# Editing a minibinder against mannose-6-phosphate isomerase

The target is mannose-6-phosphate isomerase from Actinomycetota, or possibly one domain of it.

Target sequence: MHEPSVRVVRRDQLSDDTPQTSGLHRAVAFDSRNPDAKVLSAFLSTVLPGAATGAHHHGDQETILYVLEGTARYRWGDRLQHVVEAGPGDFVFIPAHTPHQEVNASADRPTVWVVTRSNPDPIVVNLPELDKFAEPATREYPHP

Starting binder: QRYPNRYGYNQPVSERNLPAQRVGQALIARGVDPEDPELSDEDRAALSALLAEMSPEEREIVLEGFEDDPLYDQIKALVDAQ

Predicted starting complex, target first:
């Protein structure tokens, strides 16, 4: 028999047992490995200088980001035609089914943000057909 | 299930893809509708000028990037005319 509980994940106990991307580190606080996480996941993302994601969306899942450090750039839209930037203290909302790309807007500083996703099993749907619209990474990092 | 259950991103787009991205950005800046595939004469002239600045290898990268795009045949005609 188990009861729901309030849980704290300490900063040094975040899990990086999750798929990783060159130049972007993901550290999971909560996902479906927590049996009480019914509708949410949360993780910390660190994006190294000059790094970027490819184009993608998250299916039916909504995303809220909170920028802790650095400057993030988000390209979004069916051709990634829209651009916004966010800095420390800013919240970013990414709707379901929205093609987008996250870019570290700085050449020499990391960007760190908290990510909350509206599902305990976060997904990424990659859209390689949009690569011609995506902003390239300007530095190469080893594949993790 | 509507979407694959994957946690990770593809590798980042590299700077080797910049030639394709320059053409993609030019199409966006000119307001070209990729679902209405007729480039105007003005659009063709602008794209031809951009392609003329590229090496043959860079133009091949453009063609690879547009391989599945409705504008592929028109872009290929411009590349072939260089």
């Amino acid at each position: 028999m188990h009861e729901p509980s309030v849980r704290v994940v300490r900063r040094d106990q975040l899990s990086d047992d999750t798929p990783q991307t060159s130049g972007l580190h993901r550290a999971v606080a909560f996902d479906s490995r927590n049996p009480d996480a019914k509708v949410l996941s949360a993780f910390l993302s660190t994006v190294l200088p000059g790094a970027a994601t490819g184009a993608h969306h998250h299916g039916d899942q909504e995303t809220i980001l909170y920028v802790l450090e650095g400057t993030a750039r988000y390209r979004w839209g069916d051709r990634l035609q829209h651009v916004v930037e966010a800095g420390p203290g800013d919240f970013v909302f990414i709707p379901a089914h929205t093609p987008h790309q996250e870019v570290n807007a700085s050449a020499d500083r990391p960007t760190v943000w908290v990510v909350t996703r509206s599902n305990p099993d976060p997904i990424v749907v990659n859209l390689p057909e949009l690569d011609k619209f995506a902003e390239p990474a300007t530095r190469e990092y080893p594949h993790p | 299930q509507r979407y694959p259950n994957r946690y990770g991103y593809n590798q980042p787009v590299s700077e080797r893809n910049l030639p394709a991205q320059r053409v993609g950005q030019a199409l966006i800046a000119r307001g070209v509708d990729p679902e209405d595939p007729e480039l105007s004469d003005e659009d063709r002239a602008a794209l031809s000028a951009l392609l003329a600045e590229m090496s043959p290898e860079e133009r091949e990268i453009v063609l690879e990037g547009f391989e599945d795009d409705p504008l592929y045949d028109q872009i290929k005609a411009l590349v072939d005319a260089q």

Every structure and binding outcome here is a prediction, with no measurement behind it.

## Step 1: E15→I

The binder's loop residue E15 lies against target P136 and T138. What does isoleucine do there?

Result: Computed binding goes down, and the starting design remains the template. The variant cannot be placed reliably on the target, so the cause is unclear.

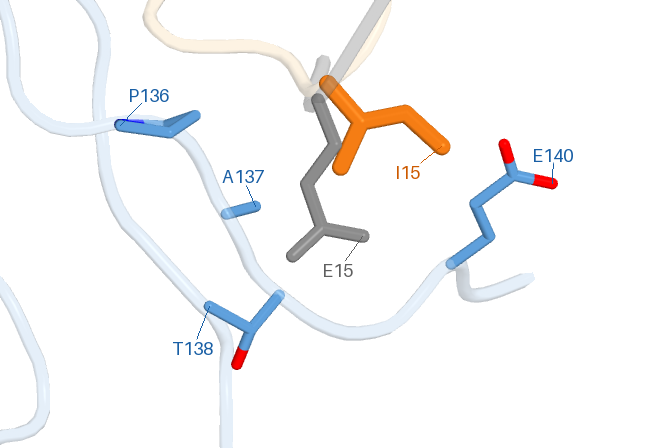
E15→I overlaid on the earlier pose near target P136, T138 and E140, with the old side chain gray, the new one orange and target residues blue. The close-ups each come from a single predicted structure, whose polar contacts are dashed; a bond that most other predictions lack is treated as absent in the text.

## Step 2: P4→I + I28→Y

Binder loop residue P4 grazes target V124 and V125, while I28 in helix 1 rests on target Q81 and F133. How do larger side chains fare?

Result: The pair ranks lower and is dropped, with no dependable pose. Tyrosine may crowd F133, or losing proline may loosen the loop.

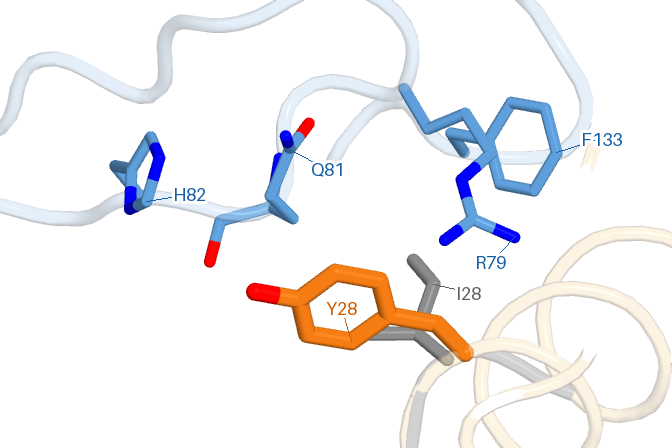
I28→Y overlaid on the earlier pose near target Q81 and F133.

## Step 3: Q25→I

In helix 1, binder Q25 hydrogen-bonds to the backbone of target F133. What follows from making it hydrophobic?

Result: Predicted binding is weaker, so Q25 stays. The pose is uncertain, but isoleucine's side chain cannot donate a hydrogen bond, which plausibly explains the loss.

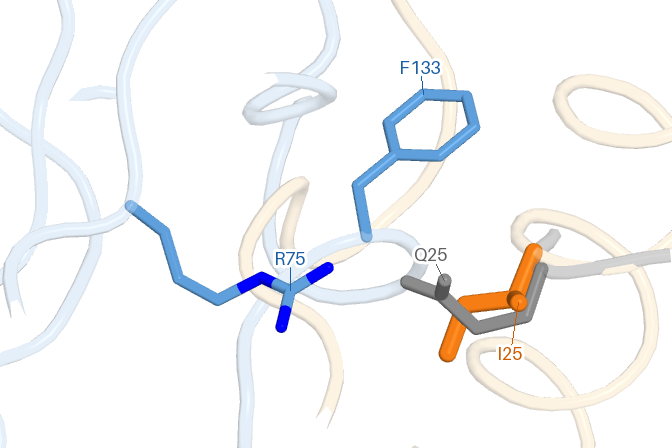
Q25→I overlaid on the earlier pose near target R75 and F133.

## Step 4: E15→L

How does leucine compare with the binder's glutamate beside target P136 and T138?

Result: The ranking hardly moves, and the template stands. No reliable pose emerges, though the contrast with isoleucine suggests that shape matters here more than simply losing the charge.

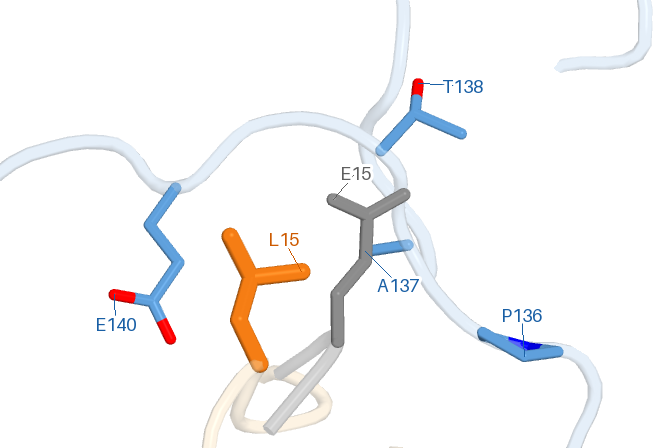
E15→L near target P136, T138 and E140.

## Step 5: R6→L + L18→M

Binder loop residue R6 shares a backbone hydrogen bond with target V124, and L18 in helix 1 touches target P136. What happens when both change?

Result: Computed binding is about level, and neither edit is kept. L6 only skims target residues 122–124, and M18 finds no lasting partner. Binder Y9 trades target T53 and H56 for P19, while binder N10 gains T21 and T53, so gains may offset losses.

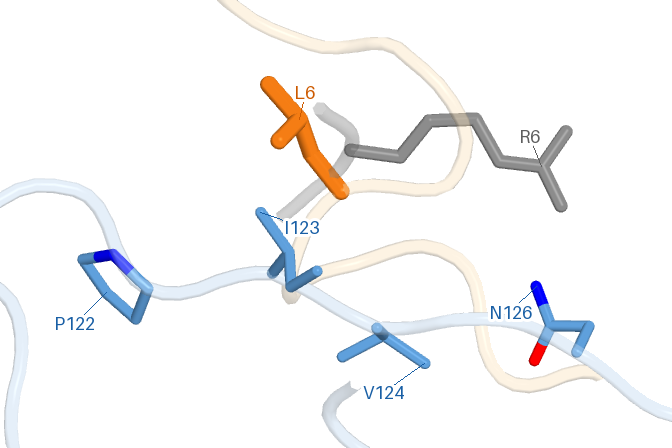
R6→L near target P122, I123 and V124.

## Step 6: R2→W

R2, in the binder's N-terminal loop, has no persistent target contact. Does a large aromatic change anything?

Result: The design ranks about the same, so the template is unchanged. W2 also finds no partner, probably being too distant, and binder R6 loses its backbone bond to target V124.

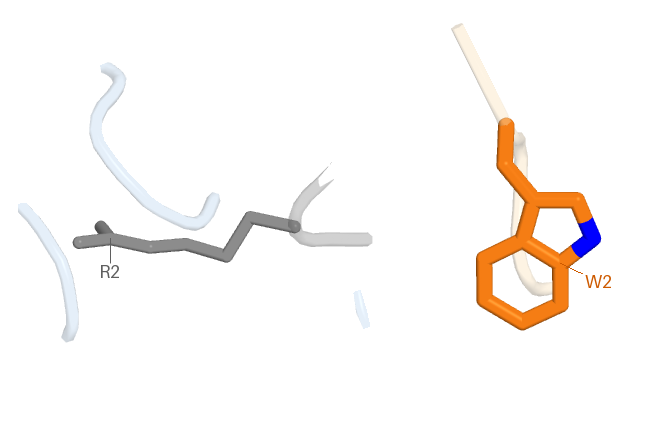
R2→W, with the old binder overlaid on the new pose and no target residue near enough to draw.

## Step 7: R2→K + Y7→H

Binder R2 has no regular partner, whereas loop residue Y7 contacts target P19 and P122 and hydrogen-bonds to target R26 and D121. What is the effect of shrinking both?

Result: Computed binding goes up, and this becomes the template. K2 stays free, and H7 only brushes target P19 and V124. Binder Y9 gains a backbone hydrogen bond to target T21, while binder R6 loses its bond to V124. The loop may settle better, but the contacts do not clearly explain the gain or assign it to either edit.

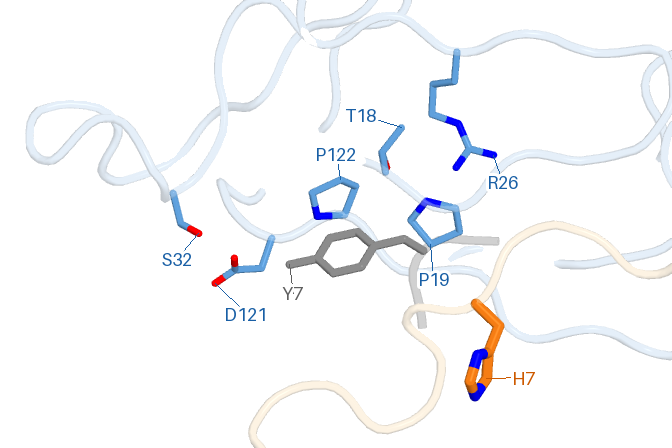
Y7→H near target P19, R26, D121 and P122.

## Step 8: S14→A + Q21→D

Binder loop residue S14 lightly touches target P136. Q21, in helix 1, lies against target K132 and P136 and hydrogen-bonds to the A134 backbone. How does this pair fare?

Result: Predicted binding is far weaker, with no trustworthy pose, and both edits are discarded. Aspartate cannot donate glutamine's hydrogen bond and might repel target D131, although S14→A could also contribute.

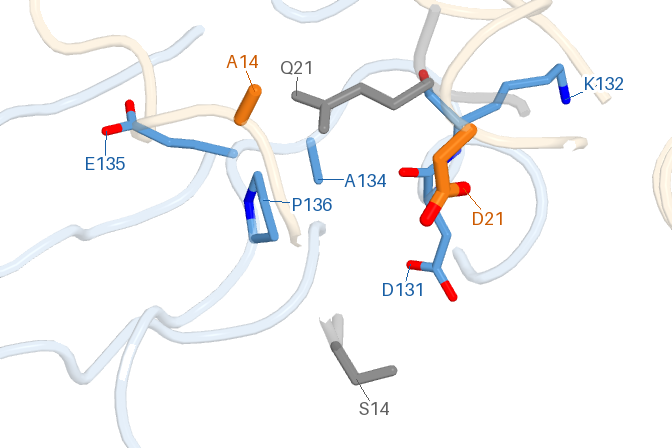
S14→A + Q21→D overlaid on the earlier pose near target D131, K132, A134 and P136.

## Step 9: F66→I

In helix 3, binder F66 lies against target K132. What does an aliphatic replacement do?

Result: The edit is computed to be unfavorable, and F66 stays. The pose is unreliable, but a flat ring may cover the lysine's long side chain better than isoleucine can.

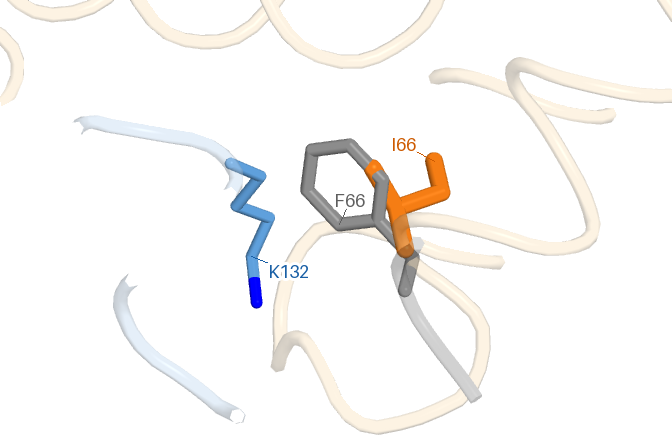
F66→I near target K132.

## Step 10: G8→S + A20→E

The backbone of binder loop residue G8 hydrogen-bonds to target N126 in the starting design, and A20 in helix 1 grazes target K132. What comes of adding polar groups?

Result: The variant is expected to be a weaker binder and is set aside. Its placement is uncertain. The loop may need glycine's flexibility, but the glutamate could equally be responsible.

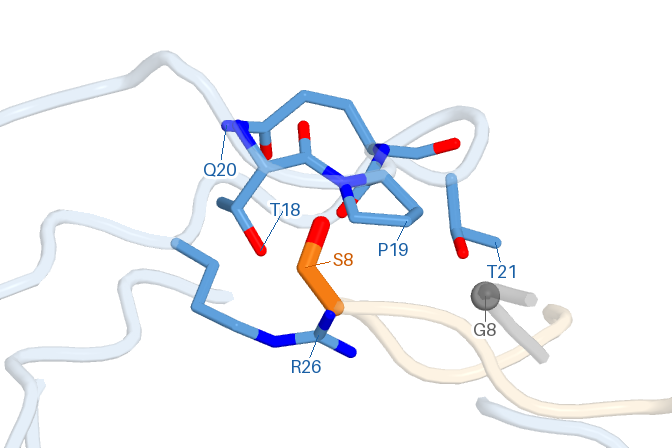
G8→S overlaid on the earlier pose near target P19, Q20 and T21.

## Step 11: Q21→N

Binder Q21 touches target K132 and P136 and bonds to the A134 backbone. What if its amide sits on a shorter chain?

Result: Predicted binding is essentially unchanged, and the template keeps Q21. N21 leaves P136 but still touches K132 and hydrogen-bonds to the backbones of target D131, K132 and A134. Binder Q25 also bonds to A134. Retaining a hydrogen-bond donor probably makes the edit tolerable.

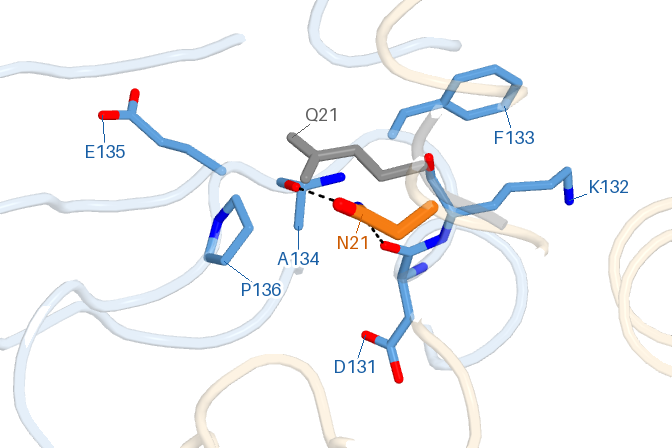
Q21→N near target D131, K132, A134 and P136.

## Step 12: L71→E

L71, in the binder's helix 4, makes only glancing contact with target R79. What does a negative charge do here?

Result: Computed binding goes up sharply, giving a new template. E71 forms a salt bridge with R79, the likely source of the gain, since leucine offers that charge no partner. Binder F66 also reaches target F133 and binder Q25 bonds to the A134 backbone, while binder D69 packs less against K132.

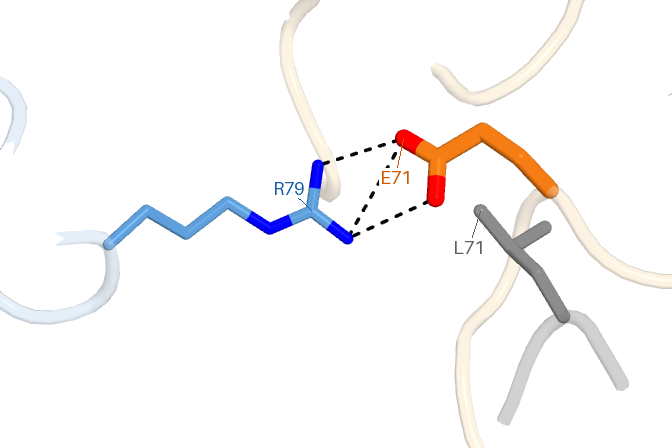
L71→E near target R79.

## Step 13: D69→E

Binder loop residue D69 now forms salt bridges with target R79 and K132. What does lengthening it do?

Result: The design ranks higher and takes over as the template. E69 keeps those bridges and also packs against target K132 and F133, although binder Q25 loses its bond to A134. The extra methylene probably adds contact without sacrificing charge pairing.

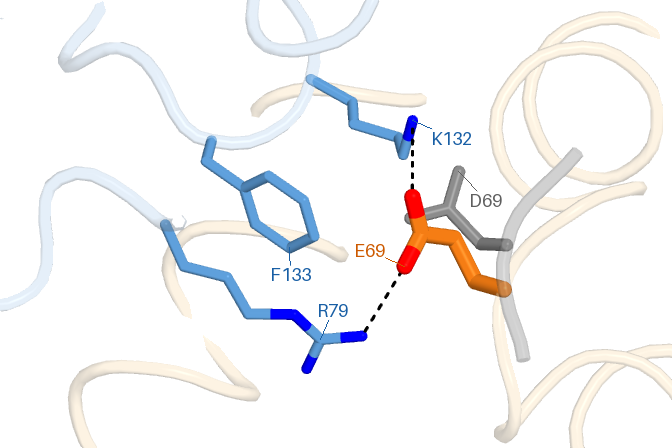
D69→E near target R79, K132 and F133.

## Step 14: E15→V + L18→I

Binder E15 now sits against the similarly charged target E140, and binder L18 rests on target P136. How do two β-branched residues fare?

Result: Predicted binding is stronger, and both edits enter the template. V15 touches E140, while I18 only skims P136. Binder V13 leaves target D131 and gains packing and a backbone hydrogen bond with A52; binder Q21 loses its bond to A134. Relieved repulsion may help, but isoleucine and leucine at position 15 brought no gain on the starting design. Valine's smaller size, the changed template or L18→I could account for the difference.

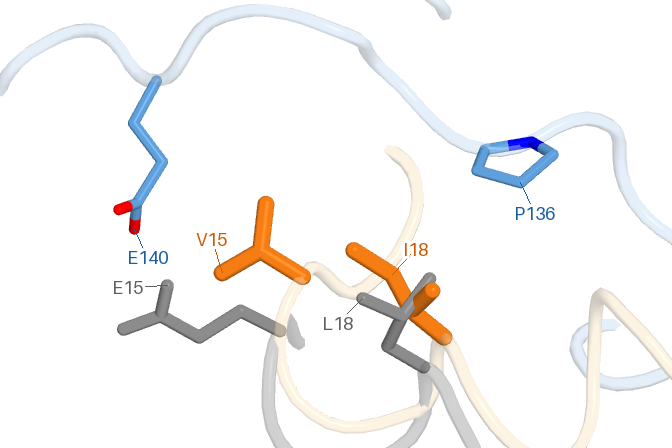
E15→V + L18→I near target P136 and E140.

## Step 15: Q21→N + V32→A

Binder Q21 now hydrogen-bonds to target D131 and touches K132 and P136, while binder loop residue V32 grazes target R79. What does shortening both do?

Result: The variant ranks far lower and is not kept. N21 bonds to the target backbone as in step 11, and A32 still grazes R79, but binder residues 10–12 lose packing with target V124, N126 and T21. The earlier tolerance of Q21→N casts suspicion on V32→A, yet the template has since changed, so neither edit is isolated.

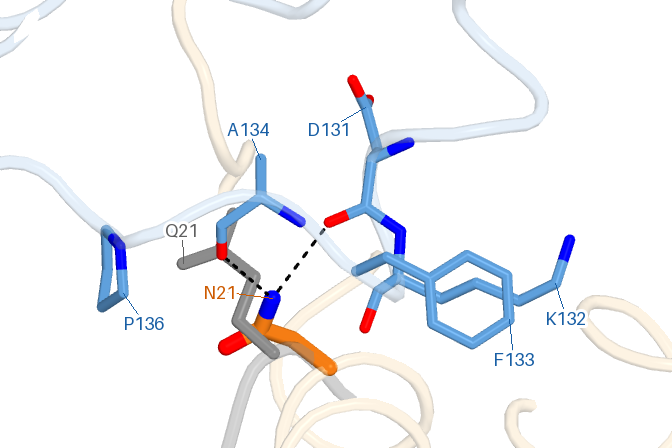
Q21→N near target D131, K132, A134 and P136.

## Step 16: P34→L

Binder loop residue P34 rests on target R79. What happens with leucine?

Result: Computed binding goes down steeply, so P34 stays. L34 still touches R79, but the binder shifts. Its Q21 gains a bond to the target D131 backbone, while its Y9, P12 and V13 lose contacts with target N126, T21 and A52, respectively. Proline's rigidity probably helps hold the binder in register.

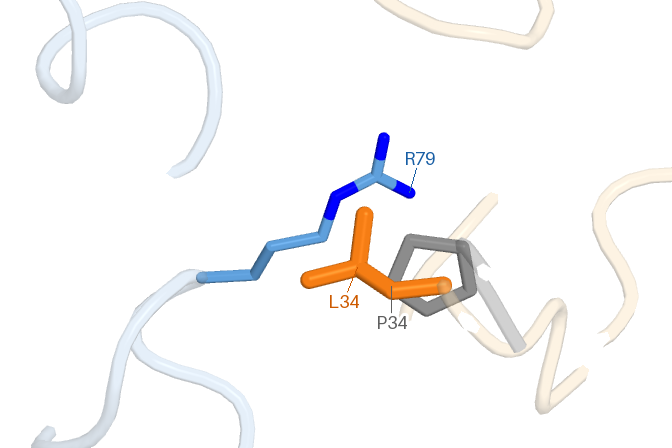
P34→L near target R79.

## The resulting design

The best design comes from step 14 and carries R2→K + Y7→H + E15→V + L18→I + D69→E + L71→E. It is expected to be a far stronger binder than the starting design, and its interface is modelled with confidence.

Final binder: QKYPNRHGYNQPVSVRNIPAQRVGQALIARGVDPEDPELSDEDRAALSALLAEMSPEEREIVLEGFEDEPEYDQIKALVDAQ

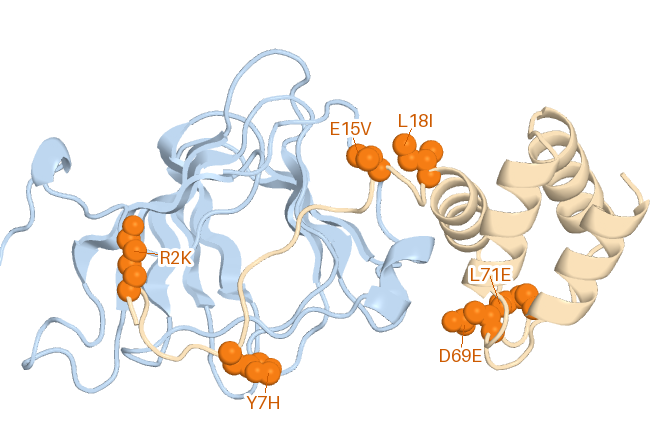
The final complex, with the target pale blue, the binder pale orange and side chains that differ from the start as orange spheres.

## What this target wants

The predictions most clearly favor acidic side chains facing target R79 and K132: glutamate at binder position 71 for R79, and at 69 to reach both. Around target residues 131–136, they favor an aromatic at binder 66, hydrogen-bond donors at 21 and 25, and probably isoleucine at 28.

The binder's residues 9–13 attach largely through backbone hydrogen bonds to target T21, A52, G54 and N126. Histidine at binder 7 and valine at 15 suit this loop, though each is favored only as part of a pair. Position 2 offers little direct contact.

The predictions argue against replacing binder P34 or putting isoleucine at 25 or 66, or at 15 in the starting design. They also disfavor the pairs S14→A + Q21→D, Q21→N + V32→A, G8→S + A20→E and P4→I + I28→Y, without showing which member is responsible.